Target: Pyridoxamine 5'-phosphate oxidase family protein, from Fundidesulfovibrio (possibly one domain of it): MMAYCPRTEAHMPIPDDMARLILTQGSGVLSTSADDVPHASLMSYAPEPDLTYIHMATPASTRKWANLGRNPRLALLVDDRCETREGTGPTSALTVGGTHVPVLDPQEKRRILDMLVARHPRLADFLSGEGMEVIRLKPSWMLHLSGPDRINFIDLQKK

Starting binder, a nanobody, numbered sequentially along the chain: EVQLQESGGGLVQAGGSLRLSCAASGSLSNYFYAGWYRQAPGKQREVVAVINGVGDGYYVDSVKGRFTISRDNAKNTVYLQMNSLKPEDTAVYYCNVRSADLKGTEEWGKGTLVTVSS

Predicted complex (target, then binder):
């Protein structure tokens, strides 16, 4: 590894292996909660290329959306189990924790829905449905499990 | 199901402050998103600020740093503190609440006029 590399001001302190997992996988388990009652659901997602946000979408009439109105904290668990079923090595899993940031601008909402359709073309009809809301996860921490006992935690809000 | 009544509007000089209140006729405990919207003459209604169930406020860029949304569930009231007012802030301001139940109930107030003179 090089000791020094000049960088632009737009940077994220996310390790390359964590970023790669987010950027290469397309689905994960979303965890939400309200009143100490957890809820998990399988979600298709689309990350911003710089990982400042990870986007999902859901109808407004769902438990996950109701939970996010009461408690903006959420987590997304992503893994590569389909790749490891082909015998490529130990399973790697990444939990991305953070908060939901409401999307107020209608043009930004459409941009996000277009990103989701581009990454997941089979969702086009679903995402065009009435009452569709976008979830915008702002990561604040990540926990990476790679191999049987390798654990790496980062806090994206530490100075 | 609840009815909303805005108050606190009026005429104020640029640079001044106003506090808008939105009183609900019943409990807001099932309404986890609340917000303030505004409609200037000849323009479409636009979002100004929203607040979630844990009290986090979110703002459009044009008001960020000048406006603060808050809520008091014990009083069934949502507030908008407006500081450093500009003539561009002149509009009718509407309160909105949205339930987080599976019915998706949304309620709007009748609006309160804010006029900012230069």

Every structure here is computed, and every effect on binding is a prediction rather than a measurement.

## Variant 1: G53W + L102E

This variant, with mutations in CDR2 (G53W) and CDR3 (L102E), was inferior to the starting design by the score, so the start remained the current lead. In the lead, G53 formed a backbone-to-backbone hydrogen bond with the target's G69, while L102 lay against target residues S61 and T62. The variant gave no reliable pose, so its contacts cannot be read. A bulky tryptophan near G69 or a charge in place of leucine could each have contributed, and the pair cannot be separated.

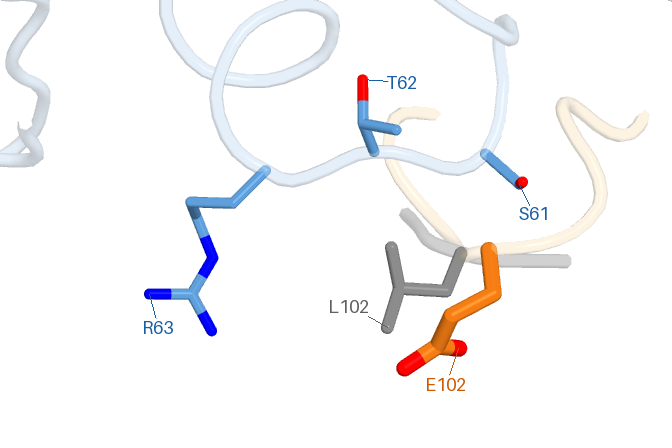
L102E beside target residues S61, T62 and R63, with the old side chain in gray, the new one in orange and the target in blue. Here and below, any dashes link polar atoms that lie close in one sampled model; the text follows the consensus of the predictions, so the two can differ.

## Variant 2: Y59F

Y59F, a single mutation at the edge of CDR2, came out behind in the prediction and was not kept. It removes only the tyrosine's hydroxyl group. Y59 had made no more than light contact with the target's L104, and the model could not place the variant dependably. The contacts therefore do not explain the drop, though losing a polar group is the only chemical change.

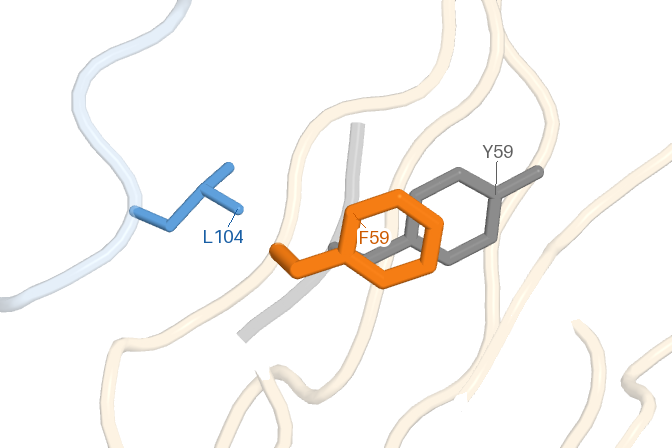
Y59F near target residue L104.

## Variant 3: F32D

With F32D in CDR1, the modelled interaction got weaker, and the current lead stayed as it was. F32 had rested against G69 and R70 on a target helix. No trustworthy pose emerged for D32. Aspartate could in principle attract R70, but it gives up the large nonpolar surface of phenylalanine, and that loss probably mattered more.

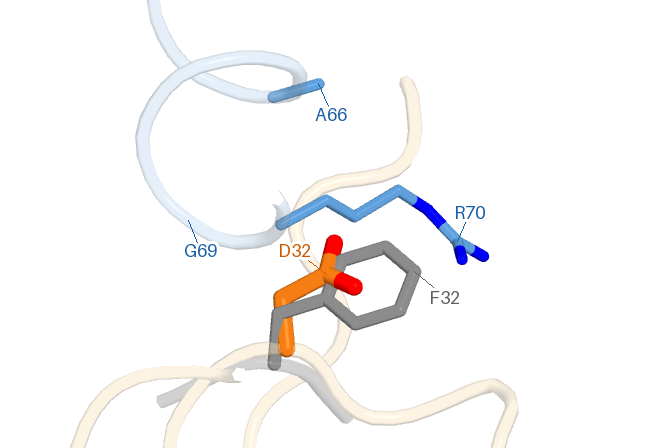
F32D facing target residues A66, G69 and R70.

## Variant 4: F32G + D56E + Y59G + R98F

Predicted affinity was lower for this four-mutation variant, which was set aside. In the lead, F32 covered G69 and R70, R98 in CDR3 formed a salt bridge with the target's E133, and D56 and Y59 lightly touched P72 and L104. The variant's own contacts were too uncertain to describe. Phenylalanine cannot replace arginine's charge opposite E133, a likely handicap, but the variant does not show which mutation did the harm.

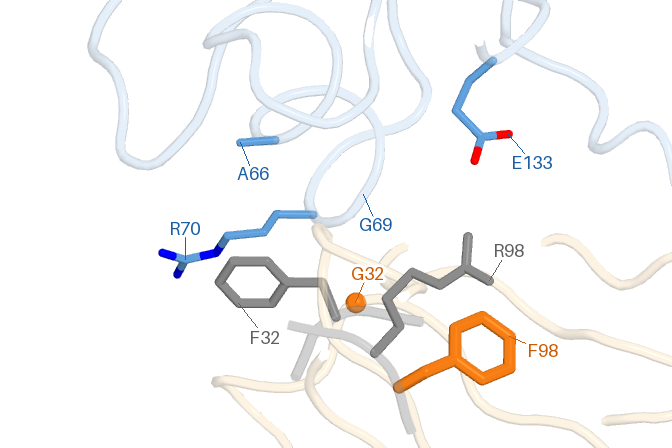
F32G and R98F with target residues A66, G69, R70 and E133.

## Variant 5: N30D + F32V + L102G + E106Q

This combination was superior by the score and became the current lead. V32 kept the nonpolar contact with G69 and R70 that F32 had made, using a smaller side chain. G102 gave up most of leucine's contact, leaving a light touch on A60 and S61. Residues 30 and 106 had no lasting contact with the target before or after. Nothing in these contacts accounts for the gain, and the credit belongs to the four mutations together.

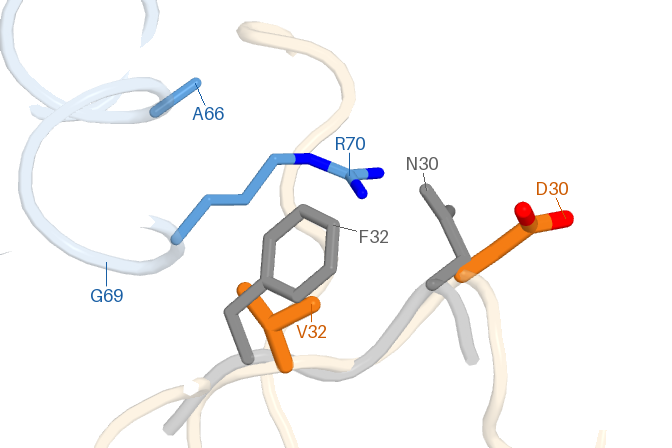
F32V and N30D near target residues A66, G69 and R70.

## Variant 6: V32T + N52T

The pair V32T and N52T was predicted to be strongly deleterious, and the lead did not change. V32 had been seated against G69 and R70, while N52 in CDR2 grazed G69 and P72. The variant's pose was not dependable. Threonine is close to valine in size but more polar, so the loss of nonpolar character at position 32 may have contributed. N52T could equally be responsible.

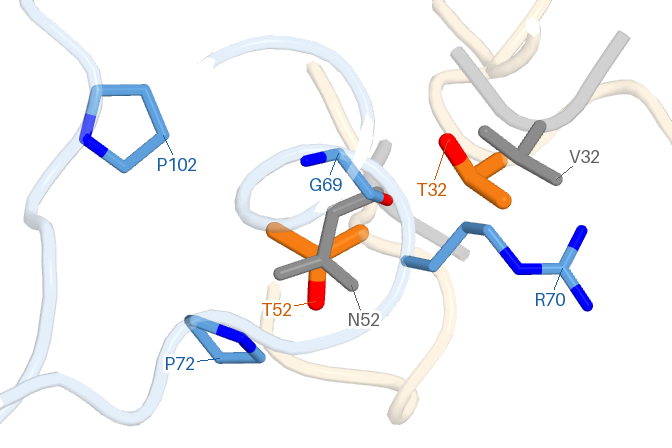
V32T and N52T with target residues G69, R70, P72 and P102.

## Variant 7: G102V

G102V, tested alone in CDR3, fell behind the current lead in the prediction and was dropped. G102 had only brushed A60 and S61 in a target loop, and V102 could not be placed with confidence. Because the mutation chiefly adds bulk, a plausible reading is that this spot has little room for a branched side chain.

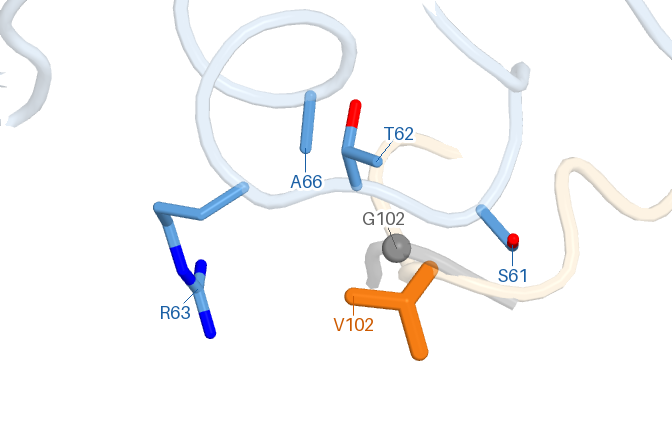
G102V near target residues S61, T62, R63 and A66.

## Variant 8: Y33E + Y58F + A100S + G102P

Taken together, these four mutations were predicted to be deleterious, leaving the lead in place. Y33 in CDR1 had lain against W65 and G69, and Y58 in CDR2 against V101 and P102. A100 lightly met A66 and R70, as G102 did A60 and S61. None of the replacements had a clear modelled position. Exchanging an aromatic ring for a negative charge beside W65 may have hurt, but no single mutation can be blamed.

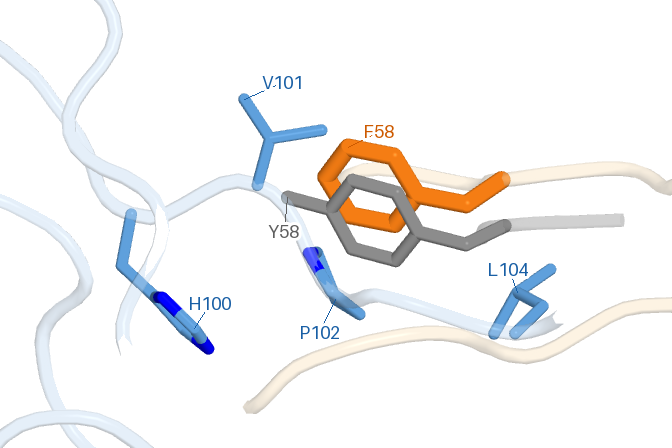
Y58F with target residues H100, V101, P102 and L104.

## Variant 9: V50A + V54A + G102A + K103S

Predicted affinity was much lower for this variant, and the current lead was retained. Two CDR2 valines were trimmed: V50, which had pressed against L104, and V54, which had covered P72. G102 had made slight contact with A60 and S61, and K103 none that lasted. The model offered no firm pose. Less nonpolar surface against the target's loops is a reasonable suspect, though the four changes remain entangled.

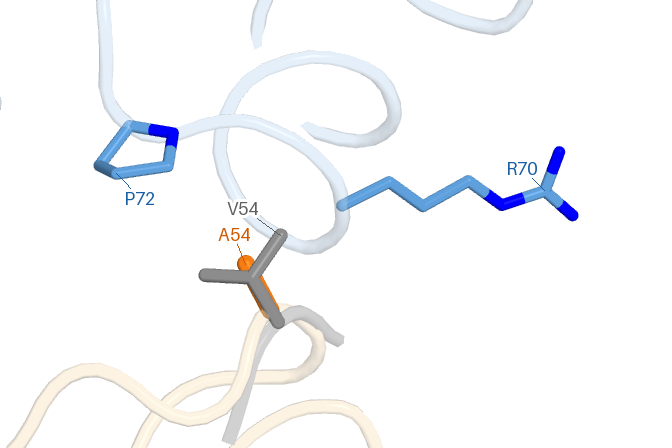
V54A near target residues R70 and P72.

## Variant 10: V54G

V54G alone was predicted to be roughly neutral, and it was not carried forward. The valine's contact with P72 disappeared, replaced by light touches on G69 and R70. Since removing the whole side chain changed so little, the nonpolar contact with P72 probably contributes little to the predicted binding.

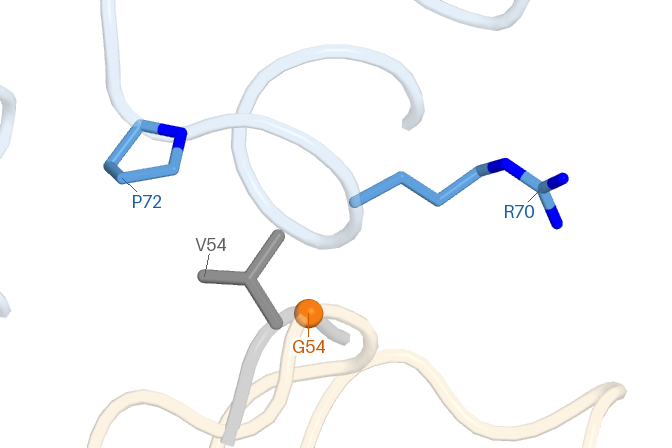
V54G with target residues R70 and P72.

## Variant 11: Y33Q + A100D

With Y33Q and A100D, the modelled interaction became far stronger, and the variant took over as the current lead. Q33 gave up tyrosine's contact with W65 and G69. D100, where alanine had only grazed A66 and R70, formed salt bridges with both R63 and R70. Elsewhere, the backbones of S29 and V54 gained hydrogen bonds to R70, and V32 reached A66. A negative charge between two arginines is a natural explanation, but this variant alone does not separate it from Y33Q.

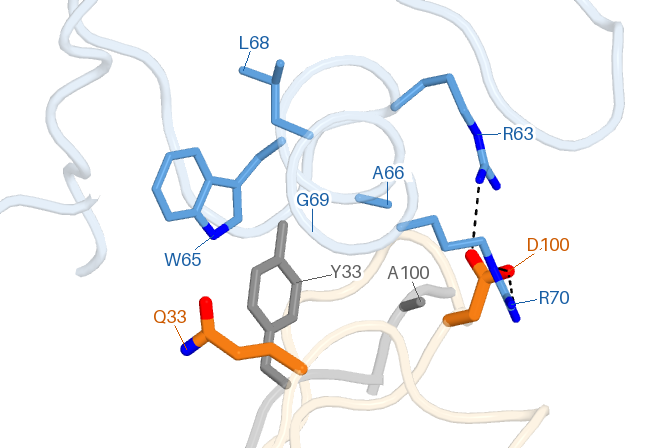
A100D and Y33Q with target residues R63, W65, A66, L68, G69 and R70.

## Variant 12: Q33Y + A34L

Restoring tyrosine at position 33 while adding A34L gave a variant inferior by the score, so the lead was kept. Y33 regained its place against W65 and G69, whereas residue 34 touched nothing on the target in either design. The S29 and V54 backbone hydrogen bonds to R70 vanished, along with V32's contact with A66. The bulky ring may have disturbed this network, although A34L changed at the same time.

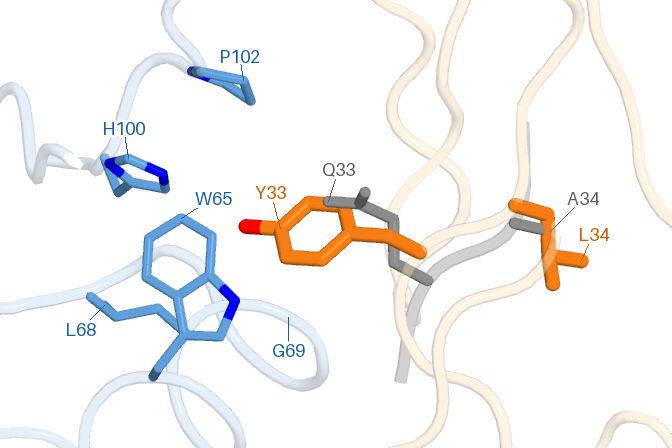
Q33Y and A34L with target residues W65, L68, G69, H100 and P102.

## Variant 13: Y31F + G104R

Y31F in CDR1 and G104R in CDR3 together came out far behind in the prediction, and neither was adopted. Y31's light touch on R70 was lost. R104 made more contact than glycine had, lying against A60 and S61, yet the V54 backbone hydrogen bond with R70 was gone. Arginine's size and charge may have come at a cost that its new contacts did not repay, but Y31F shares the uncertainty.

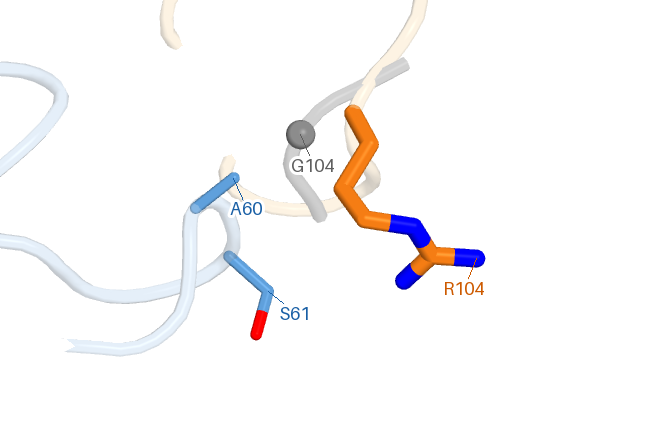
G104R against target residues A60 and S61.

## Variant 14: D30S + V50A

This pair was predicted to be strongly deleterious, and the lead held its place. D30 had brushed R70, and V50 had sat against P102 and L104. The variant yielded no convincing pose. Alanine offers less nonpolar surface than valine to these two loop residues, which may explain part of the loss; removing the negative charge near R70 may explain another part.

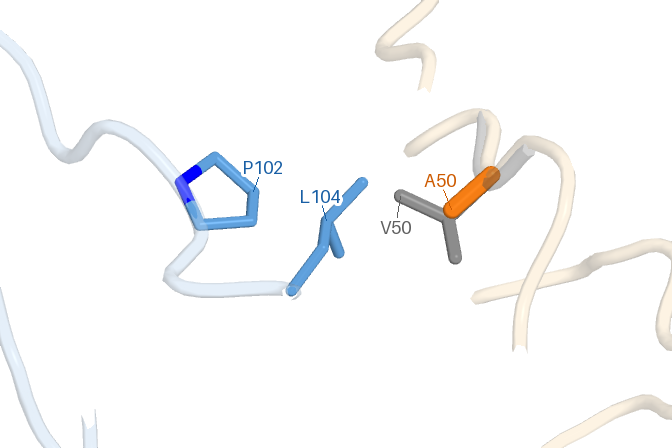
V50A near target residues P102 and L104, with the variant laid onto the earlier design's pose.

## Variant 15: Q33Y

Q33Y on its own made the modelled interaction much weaker, so glutamine stayed. Y33 again lay against W65 and G69, a contact that Q33 lacks. In exchange, D100 lost its salt bridge with R63, and V54 lost its backbone hydrogen bond with R70. The larger aromatic side chain seems to be incompatible with the best arrangement around the two arginines.

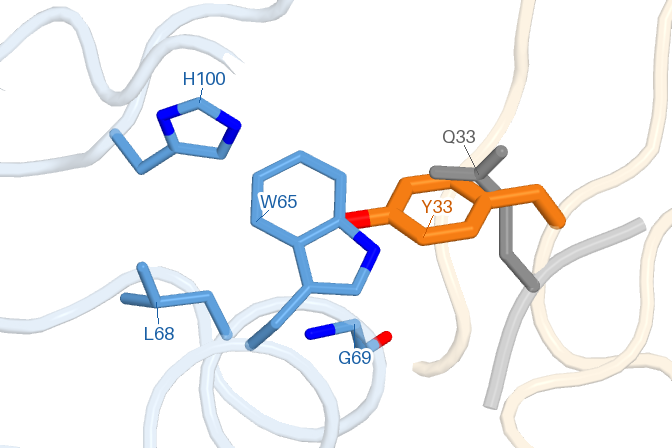
Q33Y with target residues W65, L68, G69 and H100.

## Variant 16: R98P

R98P, in CDR3, was inferior to the current lead by the score and was discarded. P98 made no lasting contact, so the salt bridge with E133 was lost. Q33 came to rest against G69, but V32 lost its contacts with A66 and G69, and the S29 backbone hydrogen bond to R70 disappeared. Losing the positive charge opposite E133 is the simplest explanation.

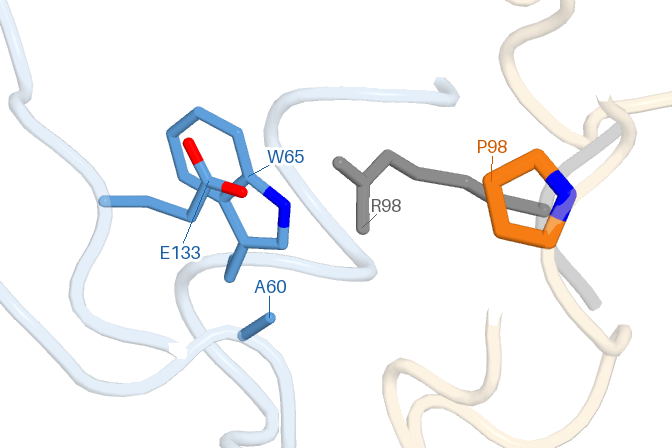
R98P with target residues A60, W65 and E133.

## Variant 17: A34L

A34L alone, in CDR1, was predicted to be beneficial and was carried into the lead. Neither alanine nor leucine at this position had lasting contact with the target. R98 gained contact with A60, while V32 lost its contact with G69. Those shifts hardly explain the gain; the larger nonpolar side chain may instead help the binder's own packing.

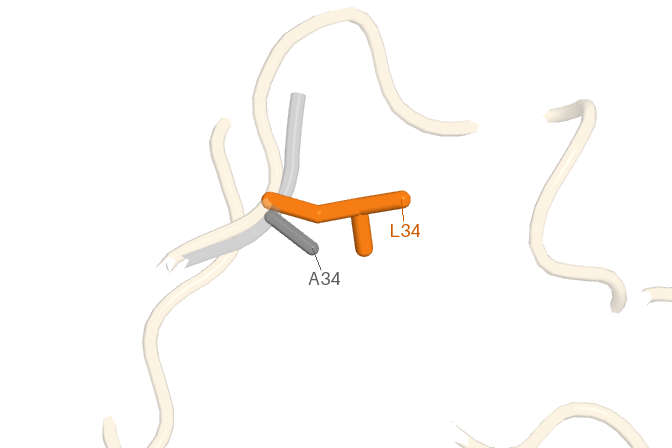
A34L, with no target residue close enough to be drawn.

## The final design

The last lead was the best overall and far superior to the start by the score. It carries N30D + F32V + Y33Q + A34L + A100D + L102G + E106Q.

Final binder: EVQLQESGGGLVQAGGSLRLSCAASGSLSDYVQLGWYRQAPGKQREVVAVINGVGDGYYVDSVKGRFTISRDNAKNTVYLQMNSLKPEDTAVYYCNVRSDDGKGTQEWGKGTLVTVSS

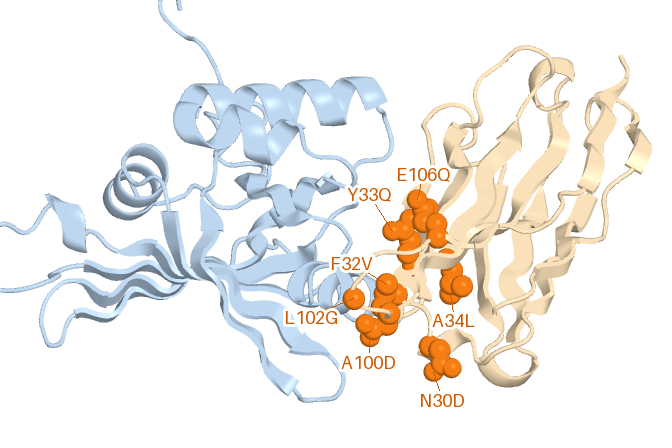
The whole final complex, with the target in pale blue, the binder in pale orange and the side chains that differ from the start as orange spheres.

## What this target wants from a binder

The predictions favor opposite charges at two places. D100 suits the target's R63 and R70, and R98 suits E133. Replacing R98 with proline alone was costly, and phenylalanine also fell behind in a group. The gain on introducing D100 came together with Y33Q, but restoring Y33 alone weakened the prediction sharply. Beside D100, then, glutamine is preferred to tyrosine at position 33, even though it makes no lasting contact itself.

Position 32 favors a nonpolar side chain against the helix around A66, G69 and R70. Aspartate failed there alone; glycine and threonine failed only in company. V50 likely serves a similar role against P102 and L104, since both variants with alanine there fell far behind, each alongside other mutations. V54 is more forgiving: its side chain could be removed at almost no predicted cost, while its backbone can still bond to R70.

CDR3 appears to want little bulk near A60 and S61. Valine at position 102 was worse than glycine when tested alone, and arginine at 104 was far worse alongside Y31F. Y59 is best left intact, and leucine at 34 helps without touching the target. The broader lesson is that extra contact is not always a gain: Y33 and R104 both added it, and both variants fell far behind.